The target is Immunity protein 53 from unclassified Pelosinus, or possibly one domain of it.

Target sequence: MNVIKLLEEWYISNCEGDWEHDWNVKIQSVDMLGWLISINLVDTRVDGKEFPVYKVERSVDDWVHCKVENSIFNGSGGAGNLEEILIVFITWLVKVDKNFRKKK

Starting nanobody, numbered sequentially along the chain: DVQLVESGGGLVQPGGSLRLSCAYSGSLSRASIMDWYRQAPGKERELVAGIFMFIDRNADSTNYADSVKGRFTISRDSAKNTVYLQMNSLKPEDTAVYYCNAFQVTSKSSYDYWGQGTQVTVSS

Computed backbone of the complex, before any changes:
Amino acid sequence: MNVIKLLEEWYISNCEGDWEHDWNVKIQSVDMLGWLISINLVDTRVDGKEFPVYKVERSVDDWVHCKVENSIFNGSGGAGNLEEILIVFITWLVKVDKNFRKKK
Amino acid sequence: DVQLVESGGGLVQPGGSLRLSCAYSGSLSRASIMDWYRQAPGKERELVAGIFMFIDRNADSTNYADSVKGRFTISRDSAKNTVYLQMNSLKPEDTAVYYCNAFQVTSKSSYDYWGQGTQVTVSS
Repeated sequence: MNVIKLLEEWYISNCEGDWEHDWNVKIQSVDMLGWLISINLVDTRVDGKEFPVYKVERSVDDWVHCKVENSIFNGSGGAGNLEEILIVFITWLVKVDKNFRKKK
Repeated sequence: DVQLVESGGGLVQPGGSLRLSCAYSGSLSRASIMDWYRQAPGKERELVAGIFMFIDRNADSTNYADSVKGRFTISRDSAKNTVYLQMNSLKPEDTAVYYCNAFQVTSKSSYDYWGQGTQVTVSS
């Protein structure tokens, strides 16, 4: 299952539980900044789990910044970095949400 | 492709220590999971310790099975492409084959990579 399918599966698993908010996942393109991703973690199994801040700058156009603050995952990056932001988030989910990856 | 090679297993007396190594080759994703599992005869494979790591940073998140907390420590040396399991205060119950696992997520798929395992035997 690729990164997009894993995000869909995680979203579905939360929508069938207690995860009902005004918004859950936002992916926005922004002029001159690239991408902003916000994911509401309130009432998920990963709320309160430690996320190590990920901040890299490879060039003015190639950068990623991911953090969790106030139970919100906030990812941003350059125009070519959407996939990297999602891979960082999904890899962390697989690590900390035991019920999400129960495949043997 | 990612290849994993475990080493450092052996025979040790109760209360002793061993350090397992998992050397990885190939390209890891920028965010990676590497885990140690173990399997005793007649038992299911169980997670022992895991590390969530960024390849180009020194920020890691670790977790442990309750049965090994305070005795085992997972760590890494990115310059050597190696993850370690330091095992202290070993007990006969720790006897098992220990496996290294790497988990990768990409735009195409997700992949689990496994080493061949290394035997740890704790006996007088």

All structures and binding changes here are computed predictions, not laboratory measurements.

The binder's D56, in CDR2, only grazes target Y54 and V56. What does D56S do to the starting design?

Prediction: The candidate is expected to bind much worse, and no reliable pose emerges. Such light contacts do not explain the loss, though the negative charge may suit the nearby target R58.

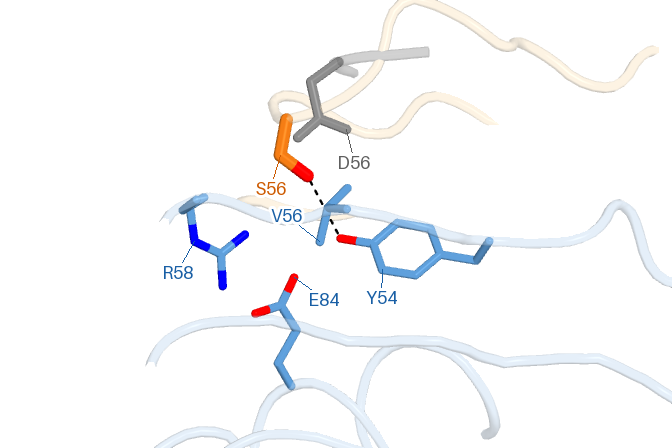
D56S beside target Y54, V56, R58 and E84, with the old side chain gray, the new one orange and target residues blue. Only one of the repeated predictions is pictured each time, with dashes for its possible hydrogen bonds; the text follows the consensus of the predictions, so the two can differ.

The binder's F54, also in CDR2, rests against target P52, Y54 and V88. How does F54V fare?

Prediction: This change is predicted to diminish binding, leaving the placement uncertain. Valine is still hydrophobic, but probably cannot span the patch that the phenyl ring covers.

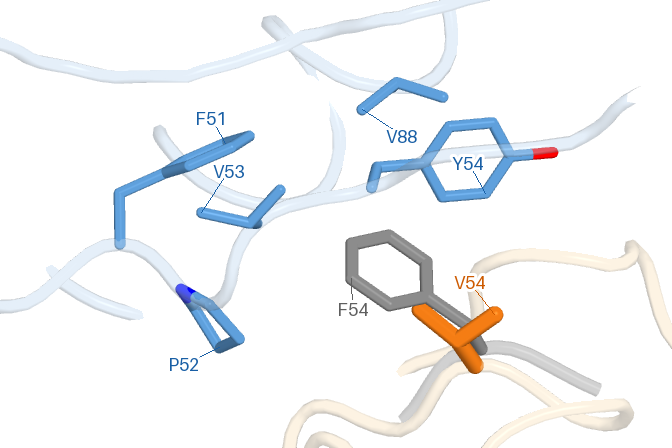
F54V with target F51, P52, V53, Y54 and V88.

In CDR1, the binder's A31 sits against V88 and T91 on a target helix. What follows from A31H?

Prediction: Binding is predicted to be worse, with no dependable model of the complex. A methyl group fits close to a helix, where a larger, polar ring may lack room.

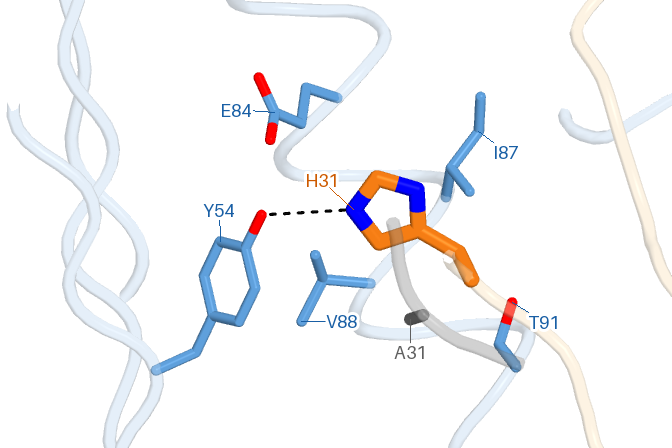
A31H with target Y54, E84, I87, V88 and T91.

The binder's I33 meets the same helix at target T91, V94 and K95. What is the effect of I33E?

Prediction: The change is predicted to diminish binding sharply, and the binder finds no convincing position. Glutamate could in principle pair with lysine, but losing nonpolar packing and partly burying a charge likely cost more.

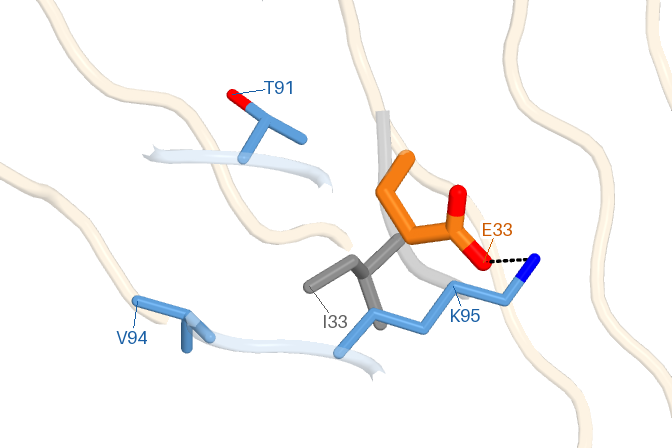
I33E with target T91, V94 and K95.

In CDR3, the binder's F103 lies against target V94 and R101. How does F103Q compare?

Prediction: Far worse binding is predicted, without a trustworthy pose. An aromatic ring can cover a valine and lie along an arginine, and a flexible, polar glutamine is probably a poor substitute.

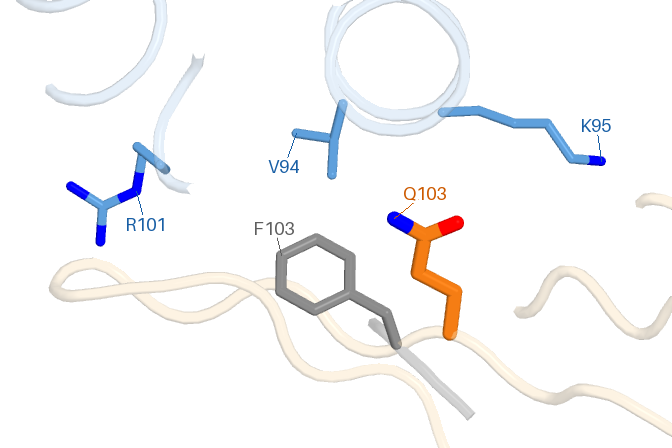
F103Q with target V94, K95 and R101.

The binder's R57, in CDR2, leans on target Y54. What happens with R57P?

Prediction: This candidate is predicted to bind worse, and its docking is unresolved. Proline restricts the backbone and lacks an amide hydrogen, so it may distort the loop that also carries the binder's F52 and F54.

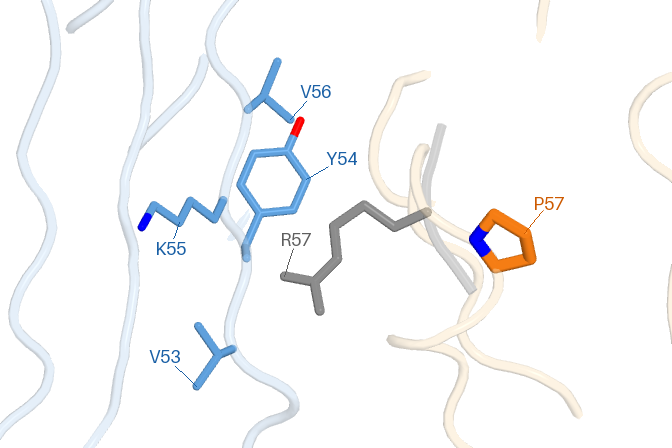
R57P with target V53, Y54, K55 and V56.

The binder's I51, at the base of CDR2, makes only glancing contact with target K95. Where does I51D lead?

Prediction: It is predicted to diminish binding, and no firm pose results. This position usually faces into a nanobody's core, so aspartate may unsettle the loop's support.

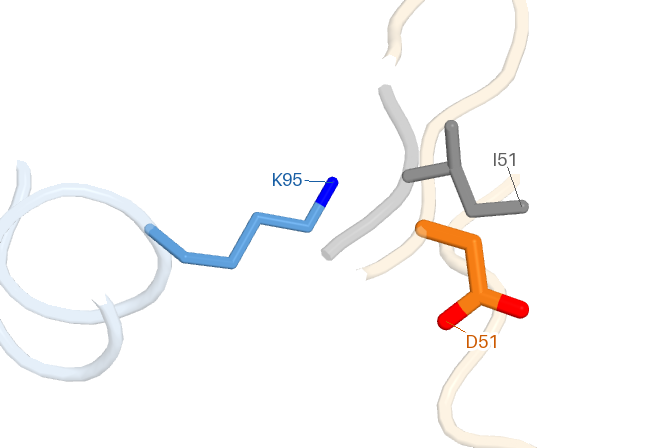
I51D with target K95.

At the start of CDR3, the binder's N101 just brushes target R101. What does N101Y bring?

Prediction: The candidate is predicted to bind better and becomes the current lead. Tyrosine also only brushes target R101, so the contacts leave the gain unexplained. The ring may help support CDR3.

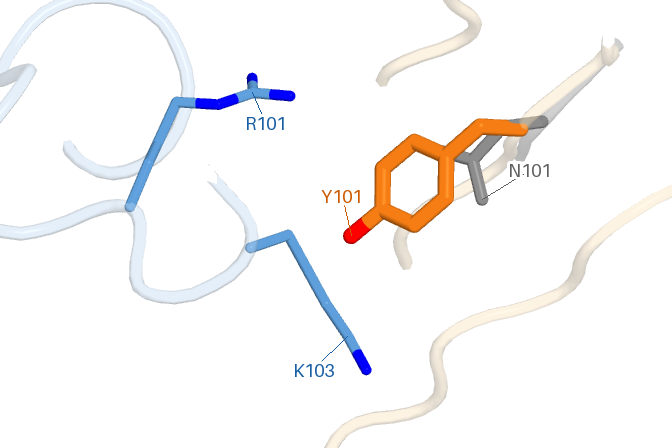
N101Y with target R101 and K103.

The binder's T106, in CDR3, forms a backbone-to-backbone hydrogen bond with target V3. How does the current lead respond to T106V?

Prediction: It is predicted to bind far worse, with no credible pose. Valine has a similar shape and could make the same backbone bond, so that contact offers no explanation. The threonine hydroxyl may help shape the loop.

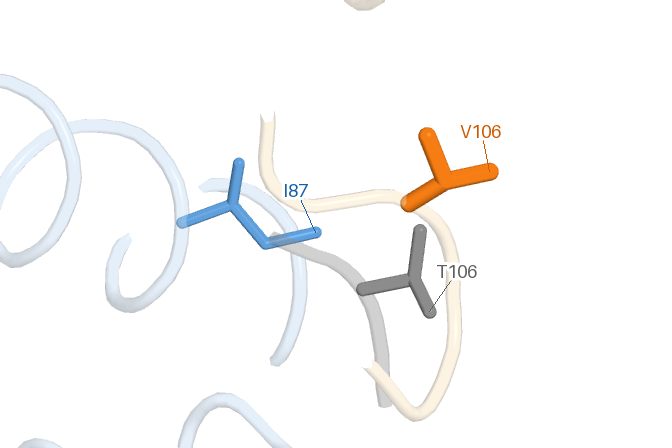
T106V with target I87, the variant laid onto the earlier design's pose.

The binder's F54 still covers target P52, Y54 and V88. What about F54I?

Prediction: Binding is predicted to be worse. Isoleucine keeps the contact with target Y54 but gives up P52 and V88. Elsewhere, the binder's R30 stops packing against target E84, and its A31 against target T91. Together with F54V, this suggests that branched aliphatic side chains lack the ring's reach.

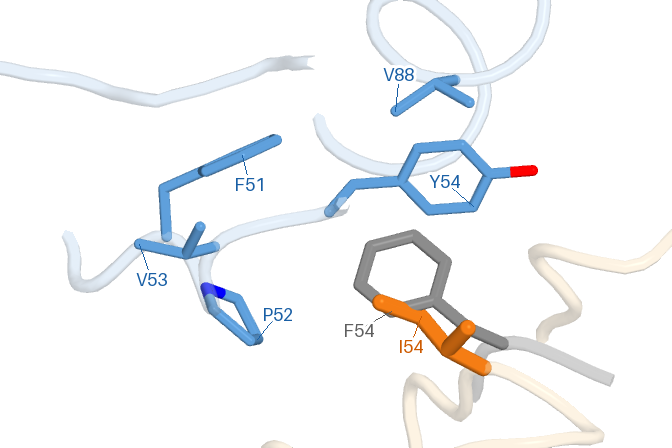
F54I with target F51, P52, V53, Y54 and V88.

The binder's V105, in CDR3, nestles among target N2, V3, L6 and I90. What comes of V105P?

Prediction: The change is predicted to diminish binding greatly, and the complex cannot be modelled with confidence. Proline probably fills this largely hydrophobic site poorly, and may bend the backbone that pairs with the target's N-terminus.

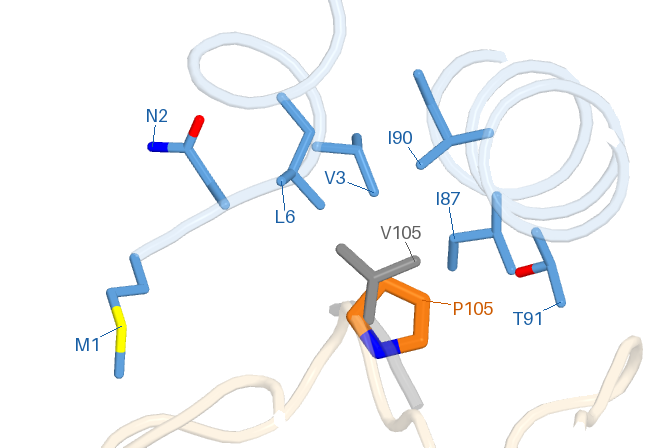
V105P with target M1, N2, V3, L6, I87, I90 and T91.

The current lead's Y101 lies at the edge of the interface, lightly touching target R101. How does Y101R perform?

Prediction: This candidate is predicted to bind much worse and has no settled pose. Unlike asparagine or tyrosine, arginine brings a positive charge near target R101 and K103, making repulsion a plausible cause.

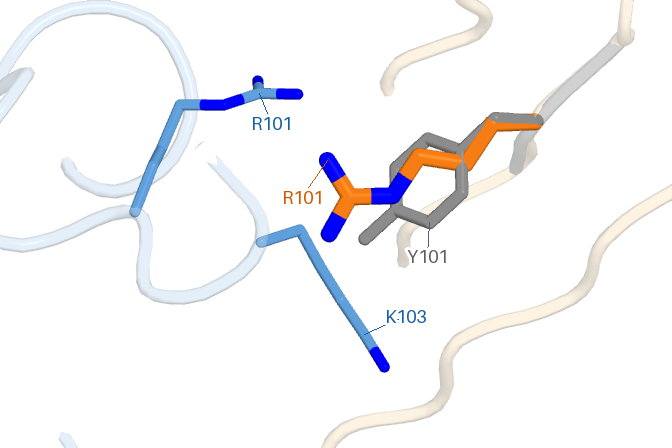
Y101R with target R101 and K103, the variant laid onto the earlier design's pose.

In CDR1, the binder's S32 scarcely reaches target T91. What does S32A do?

Prediction: It is predicted to boost binding, and the current lead now carries N101Y+S32A. Alanine's contact with target T91 is just as faint. Any benefit may be indirect, perhaps through the positioning of the binder's neighboring A31 and I33.

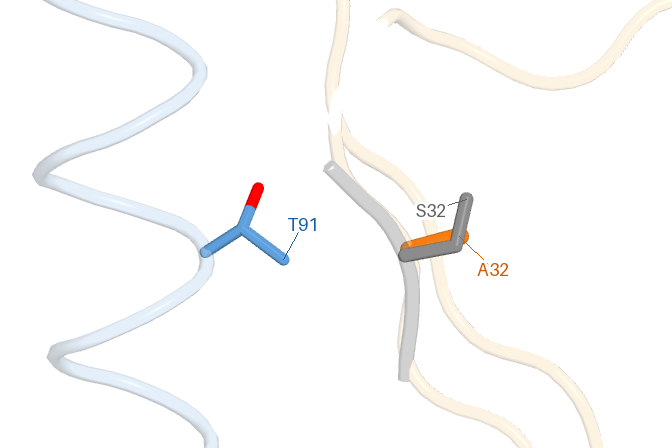
S32A with target T91.

The binder's S107, in CDR3, hydrogen-bonds through its backbone to target N2 and rests on target E83. What is the result of S107A?

Prediction: Predicted binding is essentially unchanged, so the current lead keeps serine. Alanine preserves both interactions, suggesting that the hydroxyl contributes little.

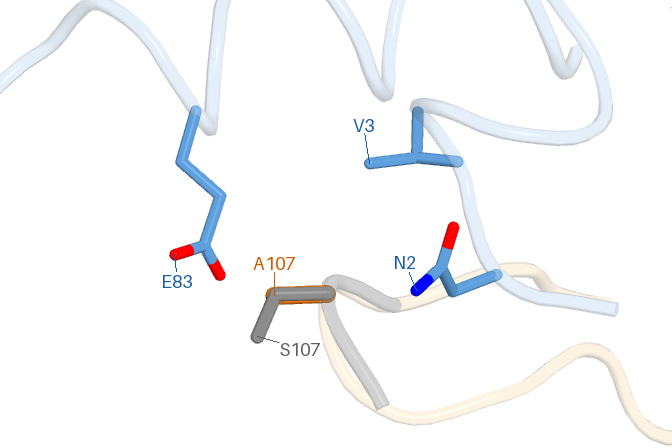
S107A with target N2, V3 and E83.

In the current lead, the binder's R57 hydrogen-bonds to the backbone of target K55 and lies against target V56. How does R57T fare?

Prediction: The candidate is predicted to bind far better and takes over as the current lead. Threonine trades those contacts for packing against target Y54. The binder's F54 now also reaches target F51, while its R30 loses a salt bridge to target E84. A short side chain without proline's backbone constraint may let CDR2 sit more snugly, and shedding a positive charge near target K55 may also help.

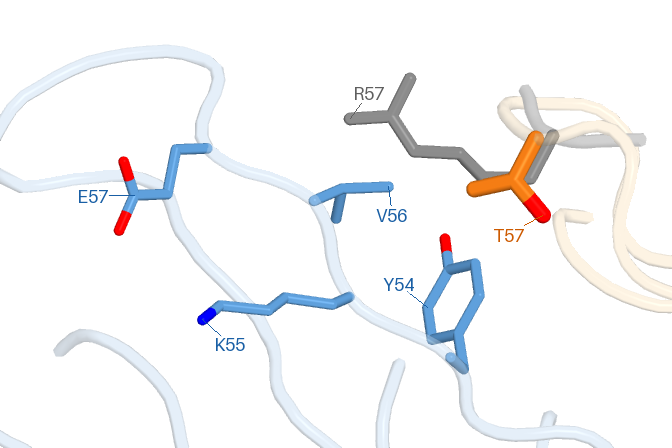
R57T with target Y54, K55, V56 and E57.

The binder's S110, in CDR3, hydrogen-bonds to the backbone of target M1 through both its own backbone and its side chain. What happens with S110G?

Prediction: The change is predicted to diminish binding. The binder adopts a different pose, in which glycine has left target M1 and only skims target V94 and R101. Losing the hydroxyl and gaining flexibility likely loosen the hold on the N-terminus.

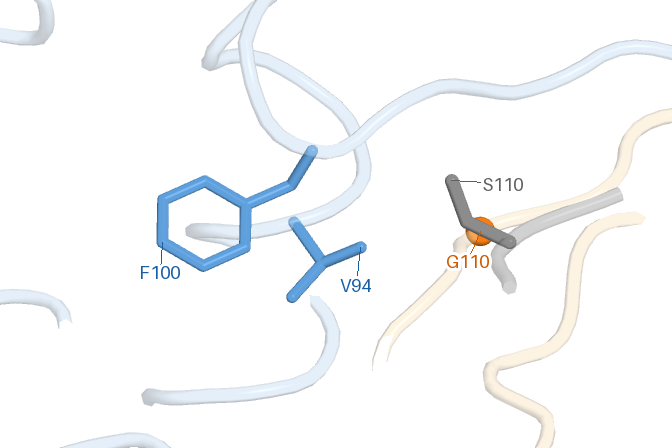
S110G with target V94 and F100, the old binder laid onto the new pose.

The binder's D35, at the end of CDR1, forms a salt bridge with target K95. What does D35E do?

Prediction: The candidate is predicted to bind worse. Glutamate keeps the salt bridge, but the binder sits differently. The extra methylene may allow that pairing only at the expense of the fit elsewhere.

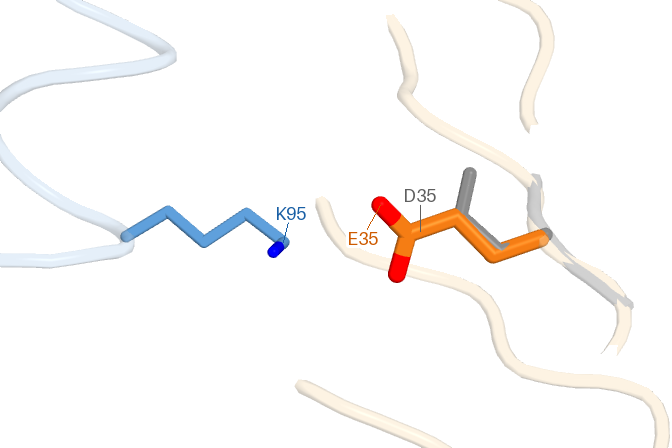
D35E with target K95, the old binder laid onto the new pose.

The best design overall carries S32A+R57T+N101Y. It has a confidently modelled interface and is predicted to bind far better than the starting nanobody.

Final sequence: DVQLVESGGGLVQPGGSLRLSCAYSGSLSRAAIMDWYRQAPGKERELVAGIFMFIDTNADSTNYADSVKGRFTISRDSAKNTVYLQMNSLKPEDTAVYYCYAFQVTSKSSYDYWGQGTQVTVSS

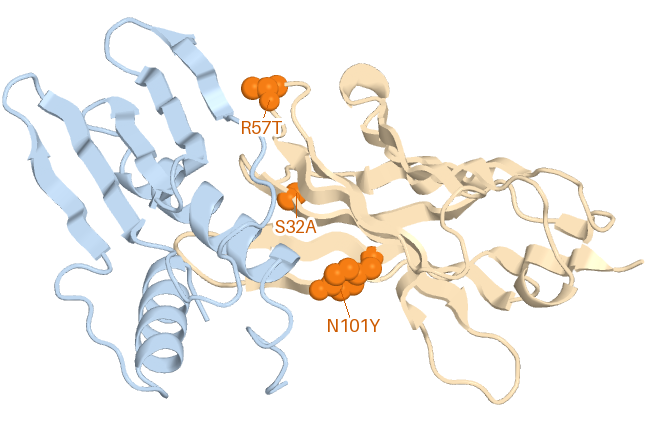
The whole final complex, with the target pale blue, the binder pale orange and side chains that differ from the start as orange spheres.

Against this target, the predictions favor nonpolar packing along the helix from V88 to K95: a small residue at binder position 31, an aliphatic one at 33, and aromatic rings at 52 and 103, although position 52 was never varied. The patch around target F51, P52 and Y54 is best served by phenylalanine at binder position 54 and threonine at 57. Near the target's N-terminus, the binder's V105 fills a hydrophobic site while its T106, S107 and S110 supply hydrogen bonds, with alanine tolerated at 107.

Acidic residues meet the target's positive charges in the final model: binder D35 pairs with target K95, binder D56 with target R58, and binder D112, which was not varied, with target R101. At the margins, the predictions favor the binder's A32 and Y101, though neither makes much contact.

They disfavor polar replacements at binder positions 31, 33, 51 and 103, branched aliphatic residues at 54, proline at 57 or 105, and arginine at 101. Even modest changes such as D35E, D56S, T106V and S110G are predicted to diminish binding, so side-chain length, charge and hydroxyl groups all deserve care.